User: The target is an ATP-grasp domain-containing protein from unclassified Nocardioides.

Target sequence: MSALAALARDERFSWLTPLDRLGGAENKPYQYRRAAAAGVPVPSWIVTTDPDAIPRDGNWVTKPLGPGSFIDGDGNGWIVPTTVADLSEPEIITRVPFILQRQVNATVHARIVTVGQQAWSATLLADELPLDWRLSPAGHHGFTTTPVPENVRELALVASRAVGVGYSAQDWIQDEDGDWWFIDLNPAGQWLFLPEAVATPVTVAIARHIEGRP

Starting minibinder: DFDFDVDDLEFDEGYPFVSYEVQIIKQAIKYLRRKGNQDPDAEKALLRILKFIYKEYKNGNFPFF

Here is the predicted structure of the unmutated complex.
């Protein structure tokens, strides 16, 4: 038994995400399958290397298979962008496997942070922001304490349980019809750029979760 | 309280030993040390856990990914 497995079972600690689940939890097709099976609304998505399987119409975006953001070993944050798909060149799309997902036109972005059975949210109006708000400093600084609806907060907790993580930073969007969509889950996602009314209770909850307190 | 620079904990650069949880714990401690954000009980809990992880790492008991 590896030292990693032995420490993972140390009853003095509750790991935010079980160490053997991290690889799967970062994989977007895995996230989408697990979340959708649990009833979480996920925009239609395709992973294929067959150019003939690429849709010929509609609005789509491309996403990487792995996390949309991560923290490196020095604490630096990185973003892997979502971009609008050019369906006129299906061979280019399938050259490297990406996720092709139906584009949802956001009116509101939300960051929902889950720790154990608790969740906090902050929202950002999409007006005049790029498709991927993470590419914009105005996006990072524009989040407010206006929360998501309670049913969306509950669905974020469903998504975390379905994916099997004790901590997640999730990205959700609301469309022009008022419907909410799960976009991404990151088991190591950033939360500290959010308003202090959100960032502080999340930080305290992380401490309590790791100690094994409810 | 304890005043400790969490970035002084040296993990082997030749391996991806720094786990997501170590990075989350370090960021949480730094946040709680900022003026106006202080919560001594939460900081103490995180420091205890981080020091335990580091001690186990130094003793060769686990590599991180």
């Amino acid at each position: 038994m590896s030292a990693l497995a032995a420490l993972a079972r140390d009853e003095r600690f509750s790991w935010l995400t079980p160490l053997d689940r991290l690889g799967g939890a970062e994989n977007k097709p895995y996230q989408y399958r697990r979340a959708a099976a649990a009833g979480v609304p996920v925009p239609s998505w395709i992973v294929t290397t067959d150019p003939d399987a690429i849709p010929r119409d509609g609005n789509w975006v491309t996403k990487p298979l792995g996390p949309g953001s991560f923290i490196d070993g020095d604490g630096n944050g990185w973003i892997v962008p979502t971009t609008v798909a050019d369906l006129s060149e299906p061979e280019i799309i399938t050259r490297v496997p990406f996720i092709l997902q139906r584009q949802v036109n956001a009116t509101v972005h939300a960051r929902i942070v889950t720790v154990g059975q608790q969740a906090w949210s902050a929202t950002l109006l999409a007006d005049e922001l790029p498709l991927d708000w993470r590419l914009s400093p105005a996006g990072h600084h524009g989040f407010t304490t206006t929360p998501v609806p309670e049913n969306v907060r509950e669905l974020a907790l469903v998504a975390s349980r379905a994916v099997g993580v004790g901590y997640s930073a999730q990205d959700w969007i609301q469309d022009e019809d008022g419907d909410w969509w799960f976009i991404d889950l990151n088991p190591a996602g950033q939360w500290l750029f959010l308003p202090e009314a959100v960032a502080t209770p999340v930080t305290v909850a992380i401490a309590r979760h790791i100690e094994g307190r409810p | 309280d304890f005043d400790f620079d969490v970035d002084d904990l040296e993990f082997d650069e030749g391996y991806p030993f720094v786990s997501y949880e170590v990075q989350i714990i370090k960021q949480a401690i730094k946040y709680l040390r900022r003026k106006g954000n202080q919560d001594p009980d939460a900081e103490k809990a995180l420091l205890r856990i981080l020091k335990f992880i580091y001690k186990e790492y130094k003793n060769g008991n686990f590599p991180f990914f």

Advisor: Every structure described here, like every gain, loss or unchanged result, is a computational estimate rather than a measurement.

User: Would p.Ile24Trp/p.Ala28Val in the binder help or hurt the interaction with the target?

Advisor: Hurt, and badly, according to the prediction. In the binder's first helix, Ile24 nestles among the target's Leu16, Tyr167, Ala188, Trp191 and Ile206, while Ala28 rests against target Trp191. The mutant has no reliable modelled placement. Both replacements add bulk, so crowding is a plausible cause, though their effects cannot be separated. The starting design remains the template, the best sequence so far and the one that receives the next mutations.

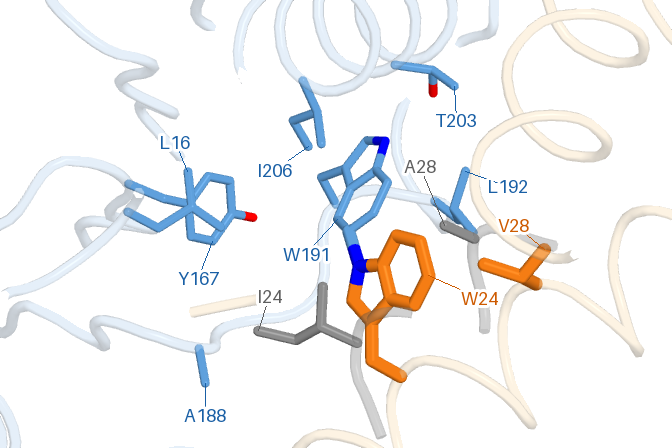
Close-up of p.Ile24Trp/p.Ala28Val near target Leu16, Tyr167, Trp191 and Ile206, with old side chains gray, new ones orange and target residues blue. These views use one predicted model apiece and draw its polar contacts as dashes; the text counts only contacts that most of the models share.

User: Explain what p.Glu21Leu/p.Phe62Leu does to binding.

Advisor: It severely impairs predicted binding, so the template stays. Binder Glu21, in the first helix, lies against target Trp15 and Leu16 and hydrogen-bonds to the Leu16 backbone. Phe62, in the binder's tail, touches target Leu7. No convincing complex emerges after the changes. A leucine side chain cannot form hydrogen bonds, which may matter at 21, but the smaller residue at 62 could also contribute.

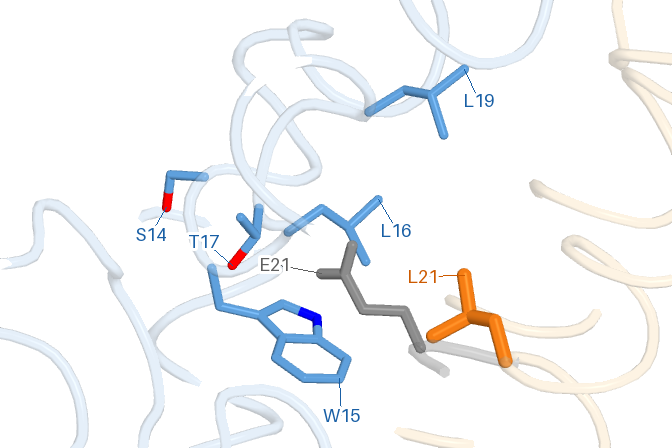
Close-up of p.Glu21Leu with target Trp15, Leu16 and Thr17.

User: Would p.Glu21Val/p.Ile24Trp be a step backward for this binder?

Advisor: Yes, computed binding worsens sharply, and the design is dropped. Its position on the target is too uncertain to read contacts from. Valine cannot reproduce Glu21's hydrogen bond to target Leu16, and tryptophan again puts a large ring system where Ile24 fits. Either could be enough to disrupt the interface.

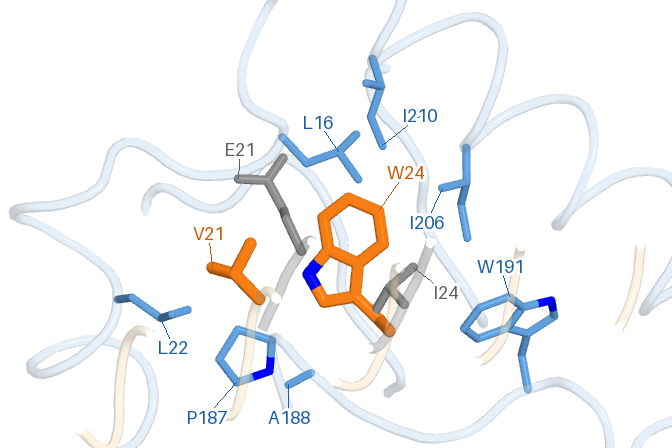
Close-up of p.Glu21Val/p.Ile24Trp with target Leu16, Ala188, Trp191 and Ile206.

User: Will the target be bound less tightly after p.Tyr20Ser/p.Glu21Leu?

Advisor: Yes, far less tightly in the prediction, and the template is kept. Binder Tyr20, in the first helix, contacts target Leu22, Glu26 and Ala188 and hydrogen-bonds to Glu26. Serine keeps a hydroxyl but lacks the ring and the reach, while leucine gives up the polar group at 21. The mutant finds no dependable binding position, perhaps because neighboring anchors go together.

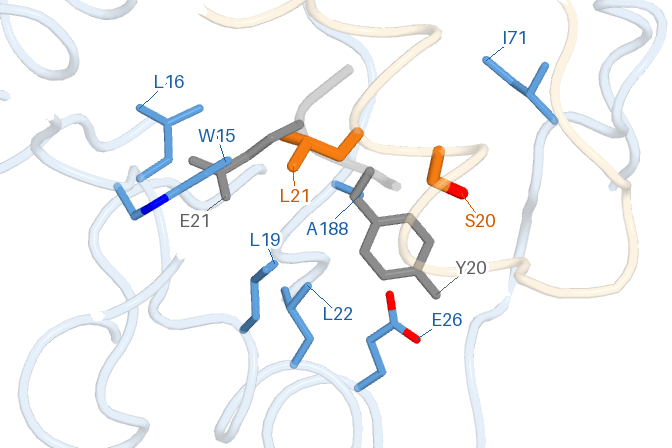
Close-up of p.Tyr20Ser/p.Glu21Leu with target Trp15, Leu16, Leu22, Glu26 and Ala188.

User: Does p.Glu21Phe/p.Phe62Leu help or hurt?

Advisor: It is predicted to hurt greatly, with no trustworthy complex, so it is discarded. Phe62, which touches target Leu7, is again shortened, and position 21 loses its means of bonding to the target's Leu16 backbone. Leucine, valine and phenylalanine at 21 all appear in much poorer designs. That suggests a need for a polar side chain, although each comes with another mutation.

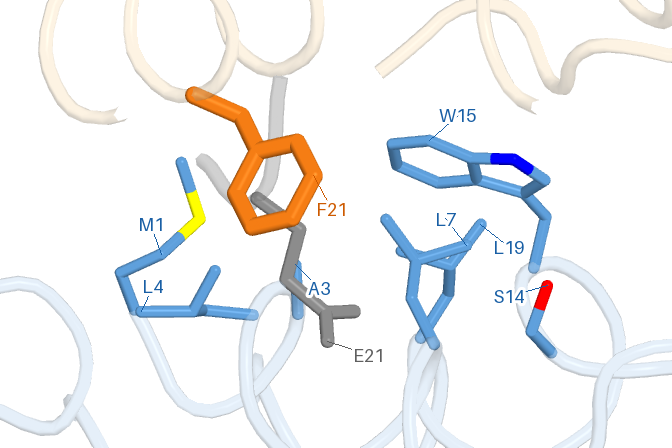
Close-up of p.Glu21Phe with target Ser14, Trp15 and Leu19.

User: What does p.Ser19Met/p.Phe65Val do to binding?

Advisor: It leaves predicted binding essentially unchanged, and the template stands. Position 19 in the binder's first helix has no consistent contact with the target as serine or methionine. Phe65, the binder's terminal residue, has none either, and valine there only grazes target Leu4. Both positions seem peripheral in this design.

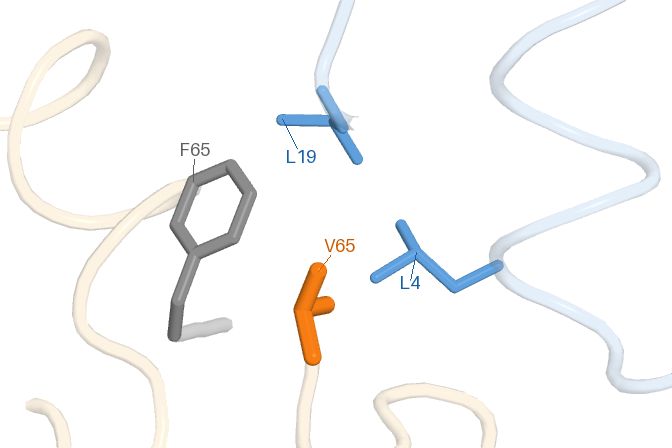
Close-up of p.Phe65Val with target Leu4 and Leu19, the old binder overlaid on the new pose.

User: Is p.Gln23Lys/p.Phe64Leu a step backward?

Advisor: Yes, modelled binding worsens, so neither mutation is kept. Binder Gln23, in the first helix, makes no lasting target contact, and lysine merely brushes target Ala188 and Gln190. Position 64 in the tail has no stable contact before or after. Binder Lys35 even gains a salt bridge to target Glu196, so the contacts do not explain the decline.

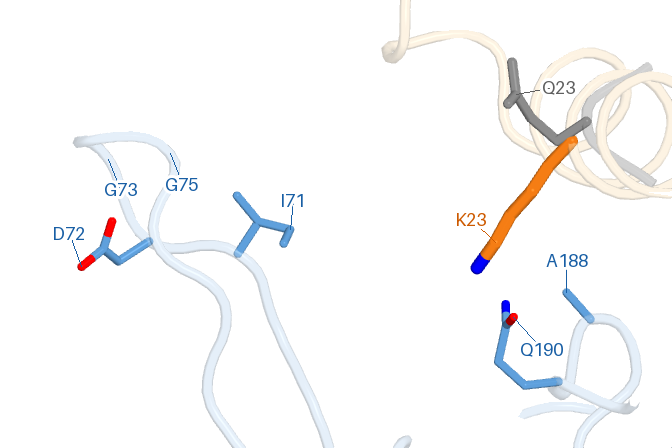
Close-up of p.Gln23Lys with target Ala188 and Gln190.

User: Will the target be held less tightly after p.Gln23Glu/p.Phe52Trp?

Advisor: Yes, the prediction is for a looser hold, and the template is unchanged. Phe52, in the binder's second helix, sits against target Leu7, Arg12 and Phe13. Tryptophan keeps Arg12 and Phe13 but loses Leu7, hinting that the larger ring fits less well. Glu23 forms no regular target contact, though its charge could matter. The bridge from binder Lys35 to target Glu196 appears here too.

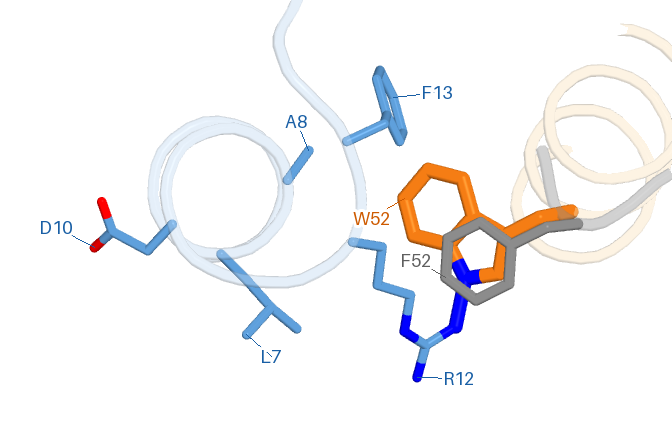
Close-up of p.Phe52Trp with target Leu7, Arg12 and Phe13.

User: Would p.Ala42Met/p.Phe65Ala help or hurt the interaction?

Advisor: Hurt, by a wide computed margin, so it is set aside. Ala42, in the binder's second helix, touches target Val204, while Phe65 has no persistent contact. The mutant cannot be placed with confidence. Since the design with valine at 65 holds its ground, suspicion falls more on methionine, whose long nonpolar chain may not suit the surface around 42.

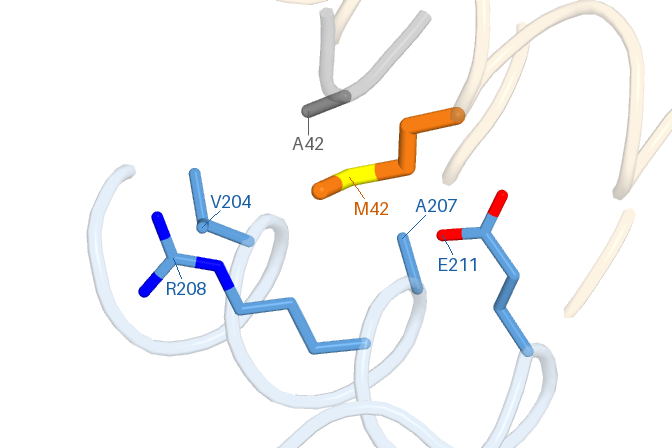
Close-up of p.Ala42Met with target Val204, Ala207, Arg208 and Glu211.

User: Explain the effect of p.Glu21Gln/p.Ala42Asp on binding.

Advisor: It enhances predicted binding, and this design becomes the template. Binder Gln21 keeps the contacts with target Trp15 and Leu16 and now hydrogen-bonds to the backbones of both Leu16 and Thr17. Its amide can donate as well as accept hydrogen bonds, which plausibly suits exposed backbone.

Binder Asp42 trades target Val204 for contacts with Ala207 and Arg208, and its negative charge forms salt bridges with Arg208 and Arg213. Either mutation, or both, may drive the gain. Binder Lys35 also pairs with target Glu196, but it does so in weaker designs too.

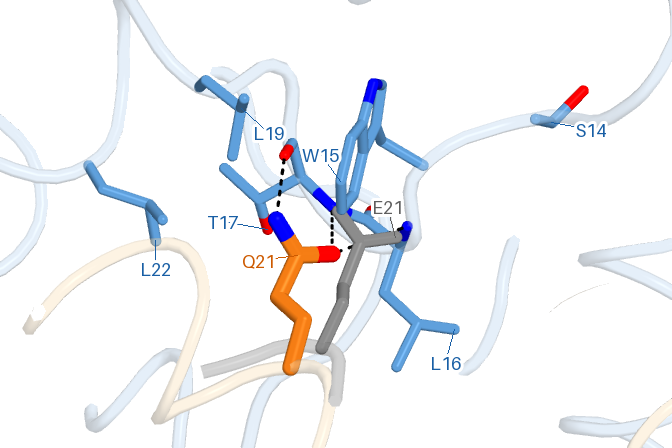
Close-up of p.Glu21Gln with target Trp15, Leu16 and Thr17.

User: Would p.Asp41Gly/p.Phe65Met be a step backward from there?

Advisor: Yes, binding is expected to worsen, so the template with Gln21 and Asp42 stays. In it, binder Asp41 skims target Arg213 and Phe65 now rests on target Leu19. Neither replacement maintains a target contact, and binder Arg48 loses its salt bridge to target Glu211. Glycine might also loosen the second helix, as it makes the backbone more flexible.

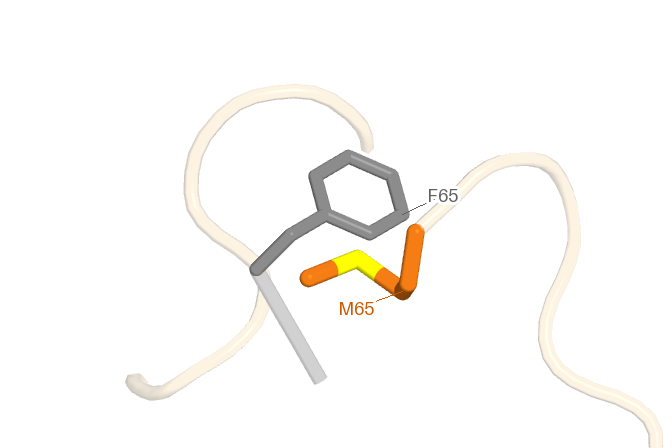
Close-up of p.Phe65Met, the old binder overlaid on the new pose, with no target residue near enough to draw.

User: Will binding be less tight after p.Phe17Gln/p.Gln27Val?

Advisor: Yes, much less tight in the model, and the pair is dropped. Both sit in the binder's first helix. Phe17 covers target Leu22 and Gly23, whereas glutamine reaches only Leu22. Gln27 hydrogen-bonds to target Gln190 and touches Trp191; valine contacts Trp191 and Leu192 but cannot make that bond. Binder Tyr20 also loses its hydrogen bond to target Glu26, so removing the ring at 17 may unsettle this end of the helix.

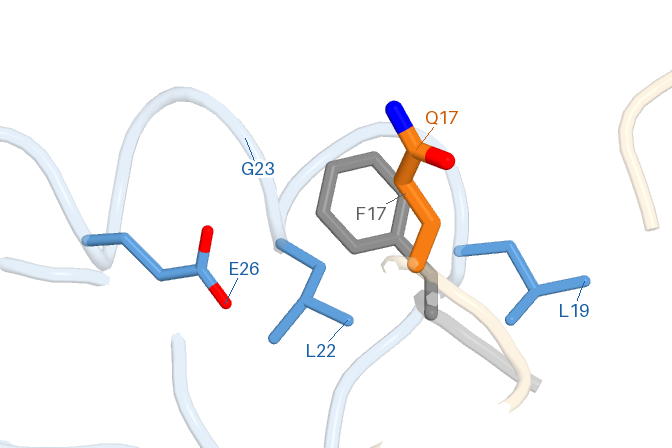
Close-up of p.Phe17Gln with target Leu19, Leu22, Gly23 and Glu26.

User: Would p.Gln27Leu/p.Ile53Met help or hurt?

Advisor: Neither, really, as far as the prediction goes, and the template is retained. Binder Leu27 exchanges the bond to target Gln190 and the contact with Trp191 for a contact with Leu192. In the second helix, Met53 meets target Phe13 and Trp15 just as Ile53 does. The Gln190 bond therefore looks dispensable, which points to the loss of Phe17, or to valine's poor helix-forming tendency, in the previous design.

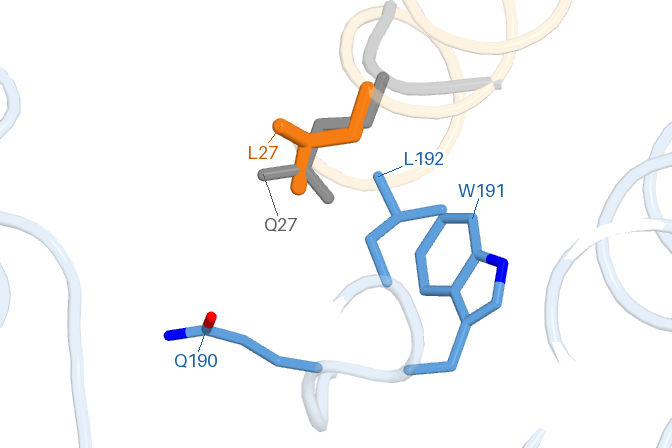
Close-up of p.Gln27Leu with target Gln190, Trp191 and Leu192.

User: How does p.Ile24Phe/p.Asp42Asn affect binding?

Advisor: It drastically impairs computed binding, leaving no credible arrangement of the two proteins, so it is not kept. Asparagine lacks the charge that pairs binder Asp42 with target Arg208 and Arg213. Yet the starting design manages with uncharged alanine there, so phenylalanine is the likelier problem. Like tryptophan, it may be too big for Ile24's pocket beside target Tyr167 and Trp191.

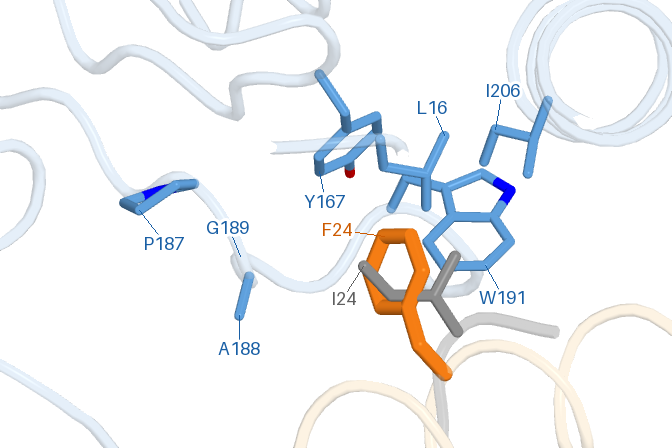
Close-up of p.Ile24Phe with target Leu16, Tyr167, Trp191 and Ile206.

User: Would p.Glu13His/p.Ala45His set this binder back?

Advisor: No, the prediction is more like standing still, and the template holds. Binder Glu13, in a loop, hardly meets target Gly73, while histidine hydrogen-bonds to its backbone. In the second helix, His45 contacts target Glu211 as Ala45 does. Binder Arg48 switches its salt bridge from target Glu211 to Glu11, which binder Phe52 now touches too, but binder Asp42 ends up near the like-charged Glu211. Gains and losses may cancel.

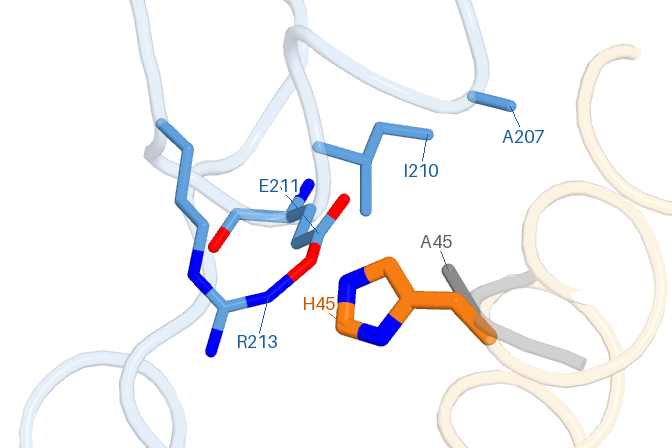
Close-up of p.Ala45His with target Ala207, Ile210, Glu211 and Arg213.

User: Will the target be bound less tightly after p.Pro16Arg/p.Gln23Asn?

Advisor: No, more tightly, by prediction, and this becomes the template. Binder Pro16, early in the first helix, has no settled target contact, but the long, positive arginine forms a salt bridge with target Glu26. Position 23 still makes no consistent contact, so the bridge is the likelier source of the gain, though it is not tested alone. Binder Phe52 picks up target Glu11. The improvement comes despite losing the links from binder Val18, Gln27 and Arg48 to target Leu19, Gln190 and Glu211, respectively.

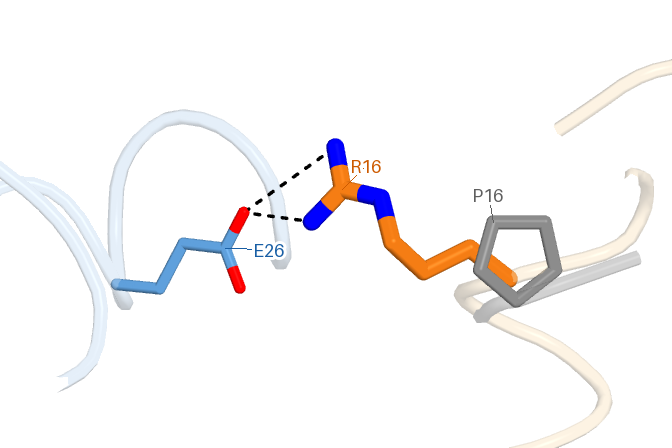
Close-up of p.Pro16Arg with target Glu26.

User: Which design is best overall, and what does this target want from a binder?

Advisor: The best carries p.Pro16Arg/p.Glu21Gln/p.Gln23Asn/p.Ala42Asp. It is predicted to bind far better than the starting design, with a confidently modelled interface.

Final sequence: DFDFDVDDLEFDEGYRFVSYQVNIIKQAIKYLRRKGNQDPDDEKALLRILKFIYKEYKNGNFPFF

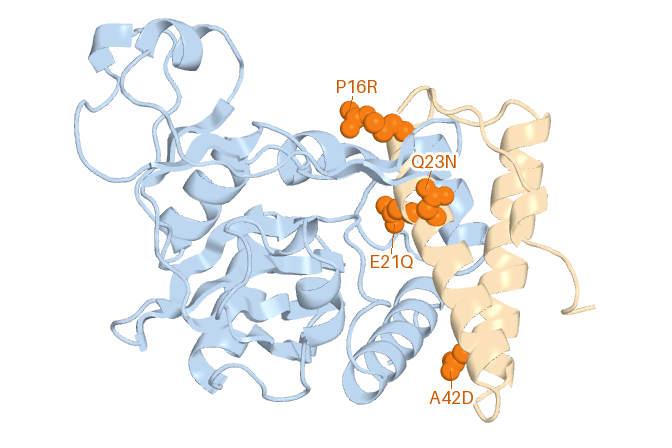
The whole final complex, with the target pale blue, the binder pale orange and side chains that differ from the start as orange spheres.

The predictions favor a snug nonpolar core, with binder Ile24 among target Leu16, Tyr167, Trp191 and Ile206, and small Ala28 against Trp191. Binder Ile49, Phe52 and Ile53 gather around target Phe13, with methionine apparently tolerated at 53. Aromatic residues line the first helix: Phe17 lies on target Leu22 and Gly23, while Tyr20 and Tyr31 combine ring contacts with hydrogen bonds to target Glu26 and Thr200, respectively.

Around that core, they favor a polar amide at binder position 21 for the target's Leu16 and Thr17 backbone, positive residues at 16 and 35 facing target Glu26 and Glu196, and negative ones at 39 and 42 facing target Arg208 and, for 42, Arg213.

With the caveat that every mutation comes paired, the predictions argue against aromatic bulk at binder position 24, nonpolar residues at 21, methionine at 42, glycine at 41, tryptophan at 52, a charge at 23, and removing the rings at 17 or 20.